Side-chain changes in a minibinder for a Dyadobacter response regulator

The starting design was a 77-residue minibinder with two helices, modelled against a largely helical surface of its target, a NarL/FixJ family DNA-binding response regulator from Dyadobacter. All structures and binding outcomes described here were computed, and none was measured in an assay.

Target sequence: MTILIVTDNHLFSMAIRAVVKKQYPDGIIVETTTVRNAIEVSPVYECQAMILDAGAADAKDTVLLGNFKNANPHTAILVNLGDQTQFMYTFIRAGATALFSNKSLPEEIHEGLRRAENNTRYISSDIQQQLLSHITEKPLNQTLTKREELMADLLVTNKSHQEIAVIAGGSSKSVGYYKRKIFQKLEVDNVVDLAIKLNKVLVNKKPNY

Starting binder sequence: SDDEVTADSFTAASTIREIRRDMRKTRQTMELAEWFLKYNKENGEPNEEIKAKLEKALVEHNEDLDFLKKGLAEMLS

Computed backbone of the complex, before any changes:
């Protein structure tokens, strides 16, 4: 088993070397600091897997990585996203077969390497949860954008869409667009429920005696 | 004449850009959902709850994408 490690982070390199040597005591480890060097070196050493620190790659590098994966479809690409989980789409598009984060357990890295032997996919449990949350757009885990917050506040004030448009610098169509987006994000169907969801003070409608 | 004047062509252009960005994000999320469905199917014990959530999300995102397409087309006409 020949594994290429791509990172400029010494602590990451040391941690990955320990995991690889535990799993493959006779394995060959090749190491480089950049994606550009990695794609040149990987074919020479016939690497079966590449373990990439996402911090070592930029947008140009992910294009190069995608081209490399297309030319070398059997080379597994395992990516540690670190704390940069917003980049998971970019690396999936580039052909990543495994994704990890700084929260991934060593057992998950071992499983990712085992699946790399068959070029099969792996996602650590924390990335699975983040991916599912992103895909399902759960409202309690979402932060409204600054404009969406402005629109939400205006929507609870009994103003027409045209009045809101003047205040916010839009049009009735753009206000309607934001209203729908806000309602969908917060899973509400009316302005009263929007006000509740925004943690606005609601006057008790009437006391029960 | 019963034409509704758009408030501002600059603001309309900004709205069109945002709608196009939302459409791109929706397409990307649908691609992620399809990727995750393949991952879940390749798992030795596919999770049926995750599958159902992903399939429901794909239907919902496709409906949102269609709504955005119609809104964009109306704004460009």
């Amino acid at each position: 088993m020949t594994i290429l490690i791509v990172t400029d982070n010494h602590l990451f390199s040391m941690a990955i070397r320990a995991v690889v040597k535990k799993q493959y005591p006779d394995g060959i480890i090749v190491e480089t600091t950049t994606v550009r060097n990695a794609i040149e070196v990987s074919p020479v050493y016939e690497c079966q897997a590449m373990i990439l620190d996402a911090g070592a790659a930029d947008a140009k590098d992910t294009v190069l990585l995608g081209n490399f994966k297309n030319a070398n479809p059997h080379t597994a690409i395992l990516v540690n996203l670190g704390d940069q989980t917003q980049f998971m789409y970019t690396f999936i598009r580039a052909g990543a077969t495994a994704l990890f984060s700084n929260k991934s357990l060593p057992e998950e890295i071992h499983e990712g390497l085992r699946r790399a032997e068959n070029n099969t996919r792996y996602i650590s449990s924390d990335i699975q949860q983040q991916l599912l949350s992103h895909i399902t757009e759960k409202p309690l885990n979402q932060t409204l954008t600054k404009r969406e917050e402005l629109m939400a506040d205006l929507l609870v004030t009994n103003k027409s869409h045209q009045e809101i448009a003047v205040i916010a610098g839009g049009s009735s169509k753009s206000v309607g667009y934001y209203k729908r987006k806000i309602f969908q994000k917060l899973e509400v169907d009316n302005v009263v429920d929007l006000a509740i969801k925004l943690n606005k003070v609601l006057v008790n409608k009437k006391p029960n005696y | 004449s019963d034409d509704e004047v758009t408030a501002d062509s600059f603001t309309a252009a900004s709205t069109i850009r945002e709608i196009r960005r939302d459409m791109r994000k929706t397409r990307q999320t649908m691609e992620l959902a399809e990727w995750f469905l393949k991952y879940n199917k390749e798992n030795g014990e596919p999770n049926e709850e995750i599958k159902a959530k992903l399939e429901k999300a794909l239907v919902e995102h496709n409906e949102d994408l269609d709504f955005l397409k119609k809104g964009l087309a109306e704004m460009l006409s």

The binder's first helix laid L32, A33, W35 and F36 across a hydrophobic patch that included target Y89, I92, I123, L131 and I135. From the second helix, binder L54 and A57 also met target I135. At another patch, binder T15, E18 and I19 reached target S174, Y178 and Y177, respectively. Each step made two changes to the running best, initially this design.

When A to M at position 33 and K to Q at position 38 were introduced in step 1, predicted binding declined sharply. Binder A33 had rested on target I135, while binder K38 lay against the similarly charged target R121. The variant could not be placed reliably, so its contacts were unknown. Methionine may have needed more room than the alanine site offered.

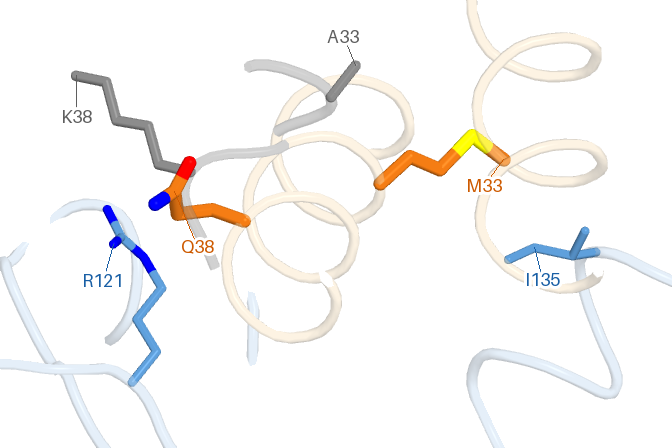
K to Q at position 38 and A to M at position 33, with old side chains in gray, new ones in orange and target R121 and I135 in blue. Only one of the repeated predictions is pictured each time, with dashes for its possible hydrogen bonds; the text follows the consensus of the predictions, so the two can differ.

In step 2, E to K at position 31 and A to I at position 33 made the design a far worse predicted binder. Binder E31 had formed a hydrogen bond with target Y89 and a salt bridge with target R93. No dependable complex emerged, but lysine might have repelled that arginine, and branched isoleucine might have crowded target I135.

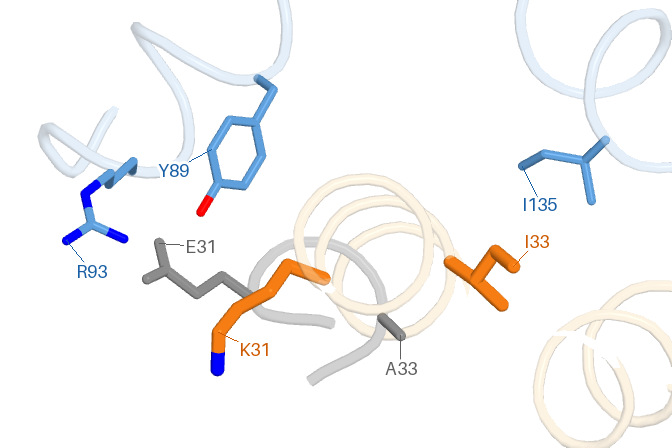
E to K at position 31 and A to I at position 33, with target Y89, R93 and I135.

Step 3 paired L to M at position 32 with Y to A at position 39. This helped predicted binding, and the variant became the running best. Binder M32 kept target Y89 and L131, left I135 and reached M88 and I92, perhaps because an unbranched side chain adapts well to an uneven surface. The smaller binder A39 gave up target Y122 but retained R121 and I123. Binder W35 also gained target L99, and binder T15 gained target Y177. Neither change could be credited alone.

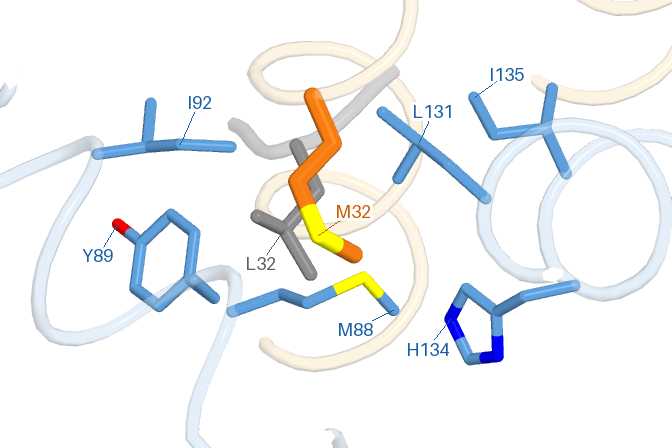
L to M at position 32, with target M88, Y89, I92, L131 and I135.

With A to Y at position 33 and I to T at position 50 in step 4, predicted binding fell steeply. Binder Y33 touched target L131 as well as I135, and binder T50 formed a hydrogen bond to target Q128, which isoleucine had only grazed. However, the binder shifted, and its T29 lost target H134 and I135. The new contacts apparently came at the expense of the overall fit.

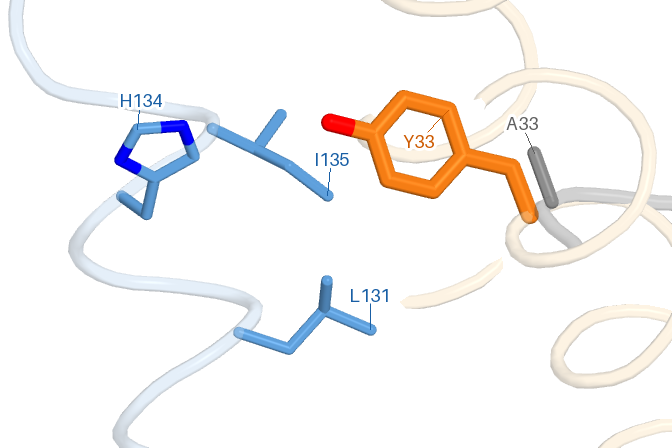
A to Y at position 33 near target L131, H134 and I135, with the old binder laid onto the new pose.

In step 5, E to D at position 18 and A to Y at position 33 left predicted binding far weaker. In the running best, binder E18 formed a salt bridge with target K181, whereas the shorter aspartate merely brushed target R147. Again the binder moved and its T29 lost its partners. Every larger residue tried at position 33 had accompanied a large decline, suggesting a tight space, although none was tested alone.

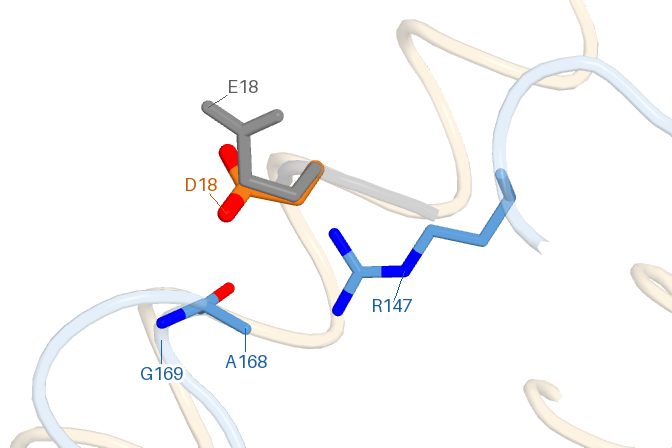
E to D at position 18 near target R147, A168 and G169, with the old binder laid onto the new pose.

Step 6 combined I to V at position 50 with A to L at position 57. The pair hurt predicted binding badly and gave no trustworthy placement. Binder I50 had been marginal to the interface, but binder A57 sat against target I135. Crowding around that isoleucine was again a plausible cause.

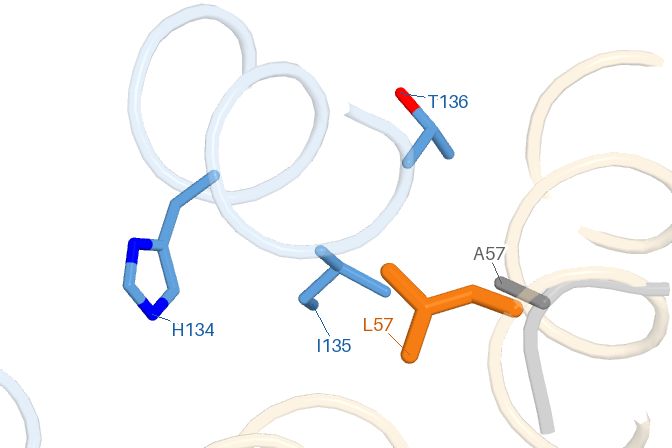
A to L at position 57 near target H134, I135 and T136, with the variant laid onto the earlier design's pose.

When step 7 introduced W to L at position 35 and K to T at position 38, predicted binding dropped far below the running best. Binder W35 had spanned target I92, L99, R121 and I123, with binder K38 also beside R121. The variant's position was too uncertain to assign contacts, but leucine probably could not cover the surface that a broad ring had.

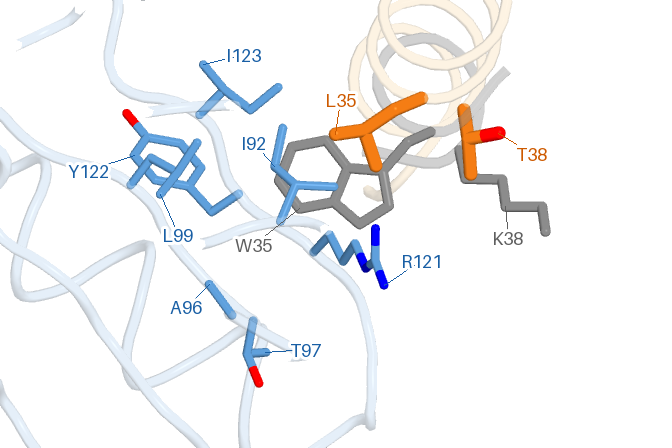
W to L at position 35 and K to T at position 38, with target I92, L99, R121 and I123.

In step 8, A to P at position 12 and E to Q at position 18 made the design a better predicted binder, and both were carried forward. Binder P12 settled against target S171, where alanine had made no lasting contact. Binder Q18 gave up the salt bridge to target K181 and only skimmed R147 and Y178. Meanwhile, V5 in the binder's N-terminal loop gained target K146 and R147, and binder S9 also met R147. Proline restricts the backbone and often suits the start of a helix, so it may have helped position this loop, though its effect was not isolated.

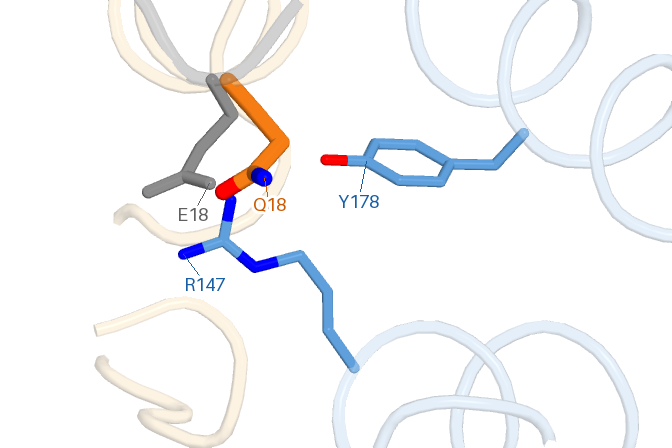
E to Q at position 18 near target R147 and Y178, with the old binder laid onto the new pose.

Step 9 brought D to Y at position 3 and T to Y at position 11. Together they hurt predicted binding. Binder D3 had touched target K146, and the backbone of binder T11 had hydrogen-bonded to target S174. Neither tyrosine found a stable partner, and binder V5 and S9 lost theirs, suggesting that the loop had loosened.

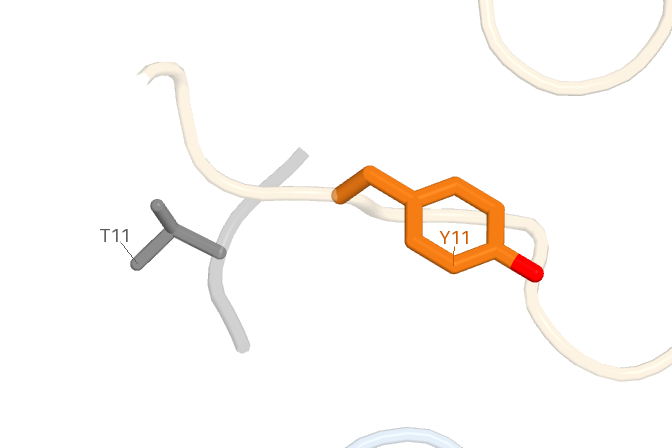
T to Y at position 11, with the old binder laid onto the new pose and no target residue near enough to draw.

When F to I at position 10 and A to E at position 39 were made in step 10, predicted binding declined. Binder F10 had nestled among target R147, L150, M151, A168 and Y178. Isoleucine kept most of these but lost target L150 and a backbone hydrogen bond to target S171. Binder E39 gained a salt bridge with target R115, which may have been too little to offset a less completely filled pocket.

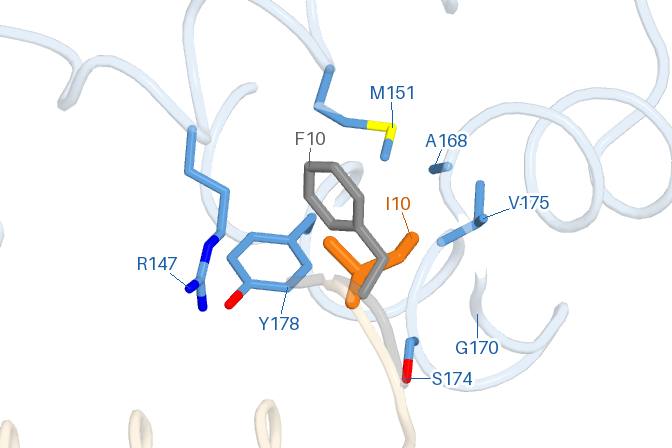
F to I at position 10, with target R147, M151, A168 and Y178.

In step 11, S to Q at position 9 and F to Y at position 67 made little difference to predicted binding, and neither was kept. Binder Q9 met target R147 more lightly than serine had. Binder F67 had lain against target Y177, R180, K181 and Q184, whereas tyrosine only grazed the last three. These contacts seemed to tolerate some loosening.

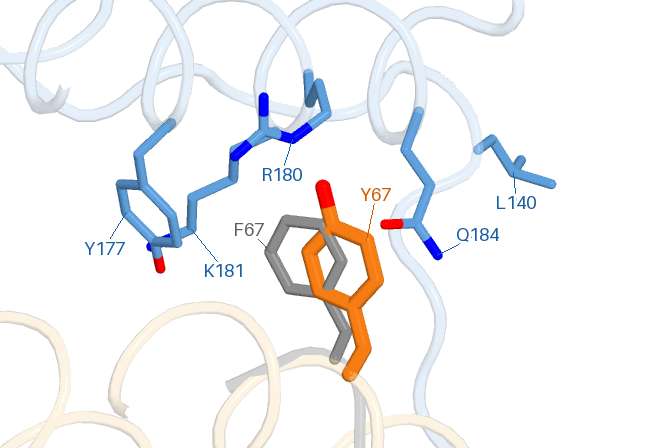
F to Y at position 67, with target Y177, R180, K181 and Q184.

Step 12 joined F to H at position 10 with F to W at position 36. This weakened predicted binding. Binder W36 retained phenylalanine's partners, target I123, Q128, L131 and L132. Binder H10, however, held no persistent contact, the binder shifted, and its V5 and S9 came away. The more polar histidine was the likelier cause, since the pocket it left was largely hydrophobic.

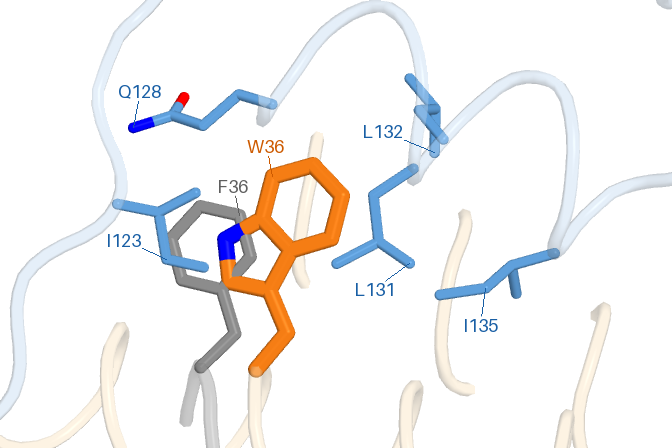
F to W at position 36, with target I123, Q128, L131, L132 and I135.

When W to F at position 35 and N to Q at position 43 were introduced in step 13, predicted binding held steady, and the running best stood. Binder F35 lost tryptophan's hydrogen bond to the backbone of target A96 but still covered I92, L99, R121 and I123. Binder Q43 lost asparagine's hydrogen bond to target R115, which bonded to the backbone of binder A39 instead. Set beside step 7, this suggested that an aromatic ring mattered more at position 35 than the hydrogen bond.

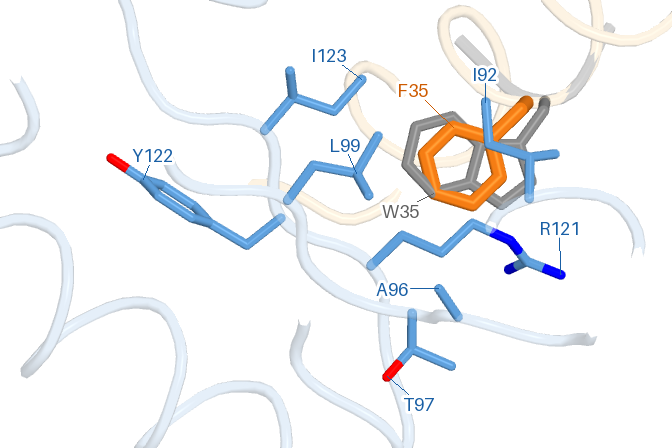
W to F at position 35, with target I92, A96, L99, R121 and I123.

In step 14, T to V at position 15 and K to A at position 38 left predicted binding about the same and were not retained. Valine resembles threonine in shape but has no hydroxyl, and binder V15 kept target Y177 and Y178 while losing the hydrogen bond to S174. Binder A38 removed a positive charge beside target R121 but also most of the packing there, effects that may have cancelled.

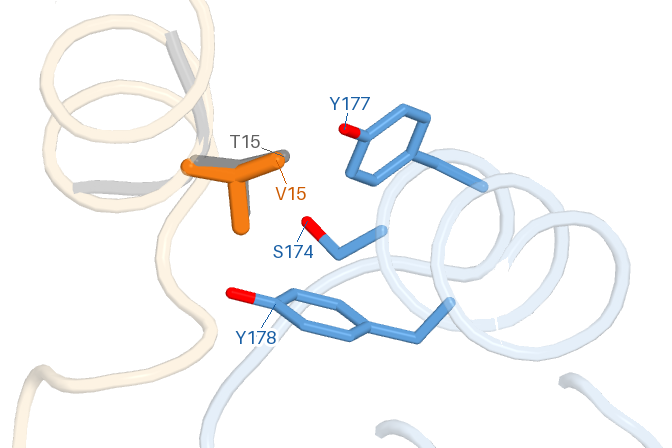
T to V at position 15, with target S174, Y177 and Y178.

Step 15 combined I to F at position 19 with F to N at position 36. The pair greatly hurt predicted binding. Binder F19 touched target Y177, as isoleucine had, but binder N36 kept only target L131 from the former cluster. The binder shifted, and its distant N-terminal loop lost contacts too. A small polar amide was probably a poor substitute for a ring among hydrophobic side chains.

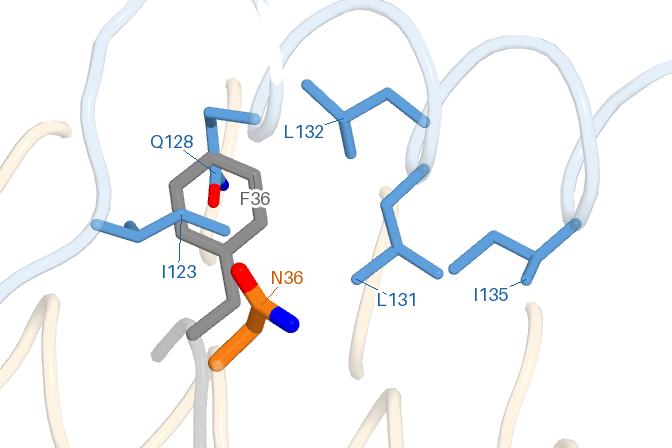
F to N at position 36, with target I123, Q128, L131, L132 and I135.

With T to E at position 11 and K to S at position 53 in step 16, predicted binding hardly moved, and the running best remained. Binder E11 lost the backbone hydrogen bond to target S174, and binder S53 scarcely reached target L132, on which lysine had rested. Neither contact appeared essential, so losing that hydrogen bond was unlikely to explain step 9 by itself.

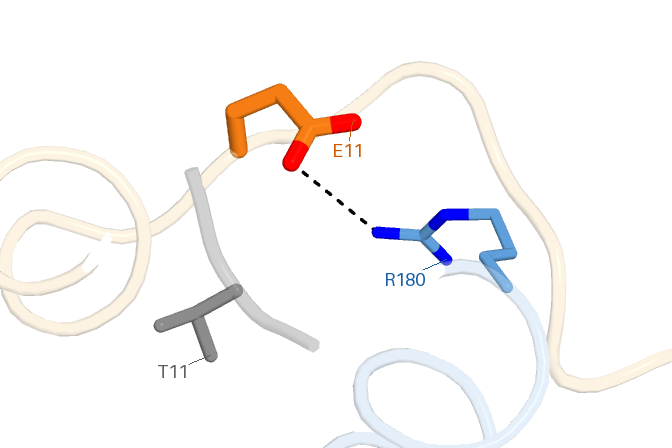
T to E at position 11 near target R180, with the old binder laid onto the new pose.

In step 17, S to D at position 9 and F to Y at position 36 gave much the same predicted binding and were not adopted. Despite its opposite charge, binder D9 only brushed target R147, against which serine had packed. Binder Y36 preserved the ring's contacts, reached target I135 and hydrogen-bonded to target Q128. The site seemed to accept a polar group when the ring remained.

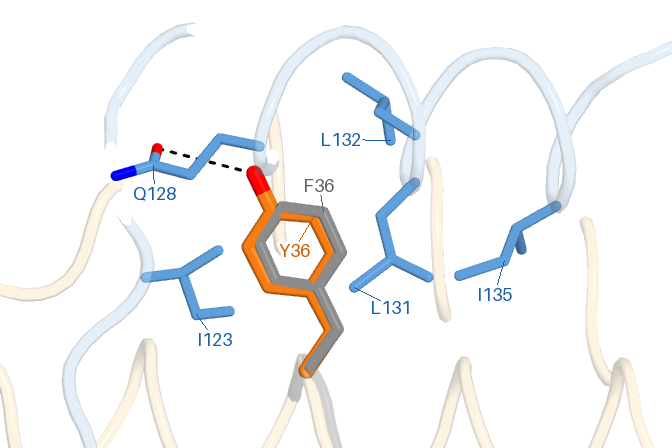
F to Y at position 36, with target I123, Q128, L131, L132 and I135.

Step 18 paired T to V at position 15 with E to Y at position 74. This did not appreciably alter predicted binding, and neither change was kept. Binder V15 again lost the hydrogen bond to target S174. Binder Y74 exchanged glutamate's salt bridge with target R180 for packing against K173, Y177 and R180 and a backbone hydrogen bond to K173, apparently an even trade.

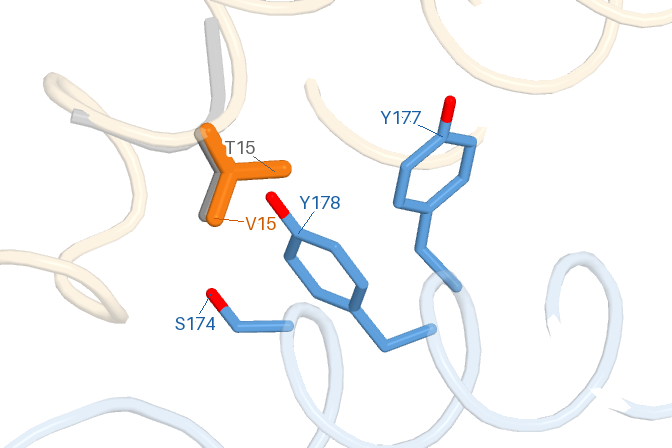
T to V at position 15, beside target S174, Y177 and Y178.

The best design overall was that of step 8, carrying A to P at position 12, E to Q at position 18, L to M at position 32 and Y to A at position 39. It was predicted to bind far better than the start, and its interface was modelled with confidence.

Final binder sequence: SDDEVTADSFTPASTIRQIRRDMRKTRQTMEMAEWFLKANKENGEPNEEIKAKLEKALVEHNEDLDFLKKGLAEMLS

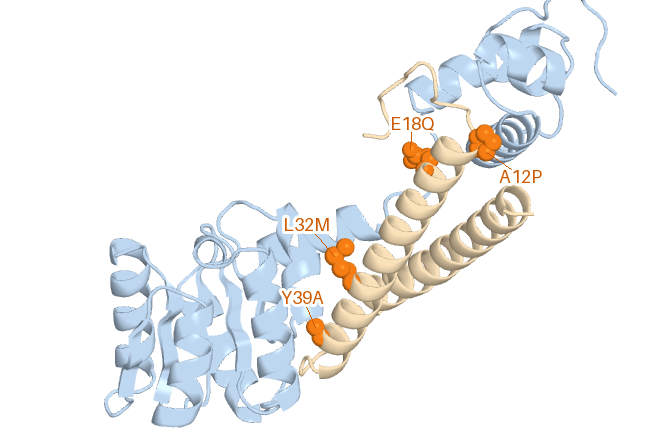
The whole final complex, with the target in pale blue, the binder in pale orange and side chains that differ from the start as orange spheres.

Because changes came in pairs, the preferences of single positions remained inferences. The predictions favored aromatic side chains at three binder positions: phenylalanine at 10, in the pocket around target M151 and Y178; tryptophan or phenylalanine at 35, over target I92 and L99; and phenylalanine or tyrosine at 36, against target I123, L131 and L132. They favored small alanines at binder positions 33 and 57, beside target I135, as well as binder M32 together with A39, and P12 together with Q18.

Binder positions 9, 15, 43, 53, 67 and 74 tolerated the alternatives tried without clear predicted gain. The predictions argued against adding bulk at 33 or 57, replacing the aromatic anchors with smaller aliphatic or polar residues and, less certainly, placing a positive charge at 31 near target R93 or tyrosines at 3 and 11 in the binder's loop.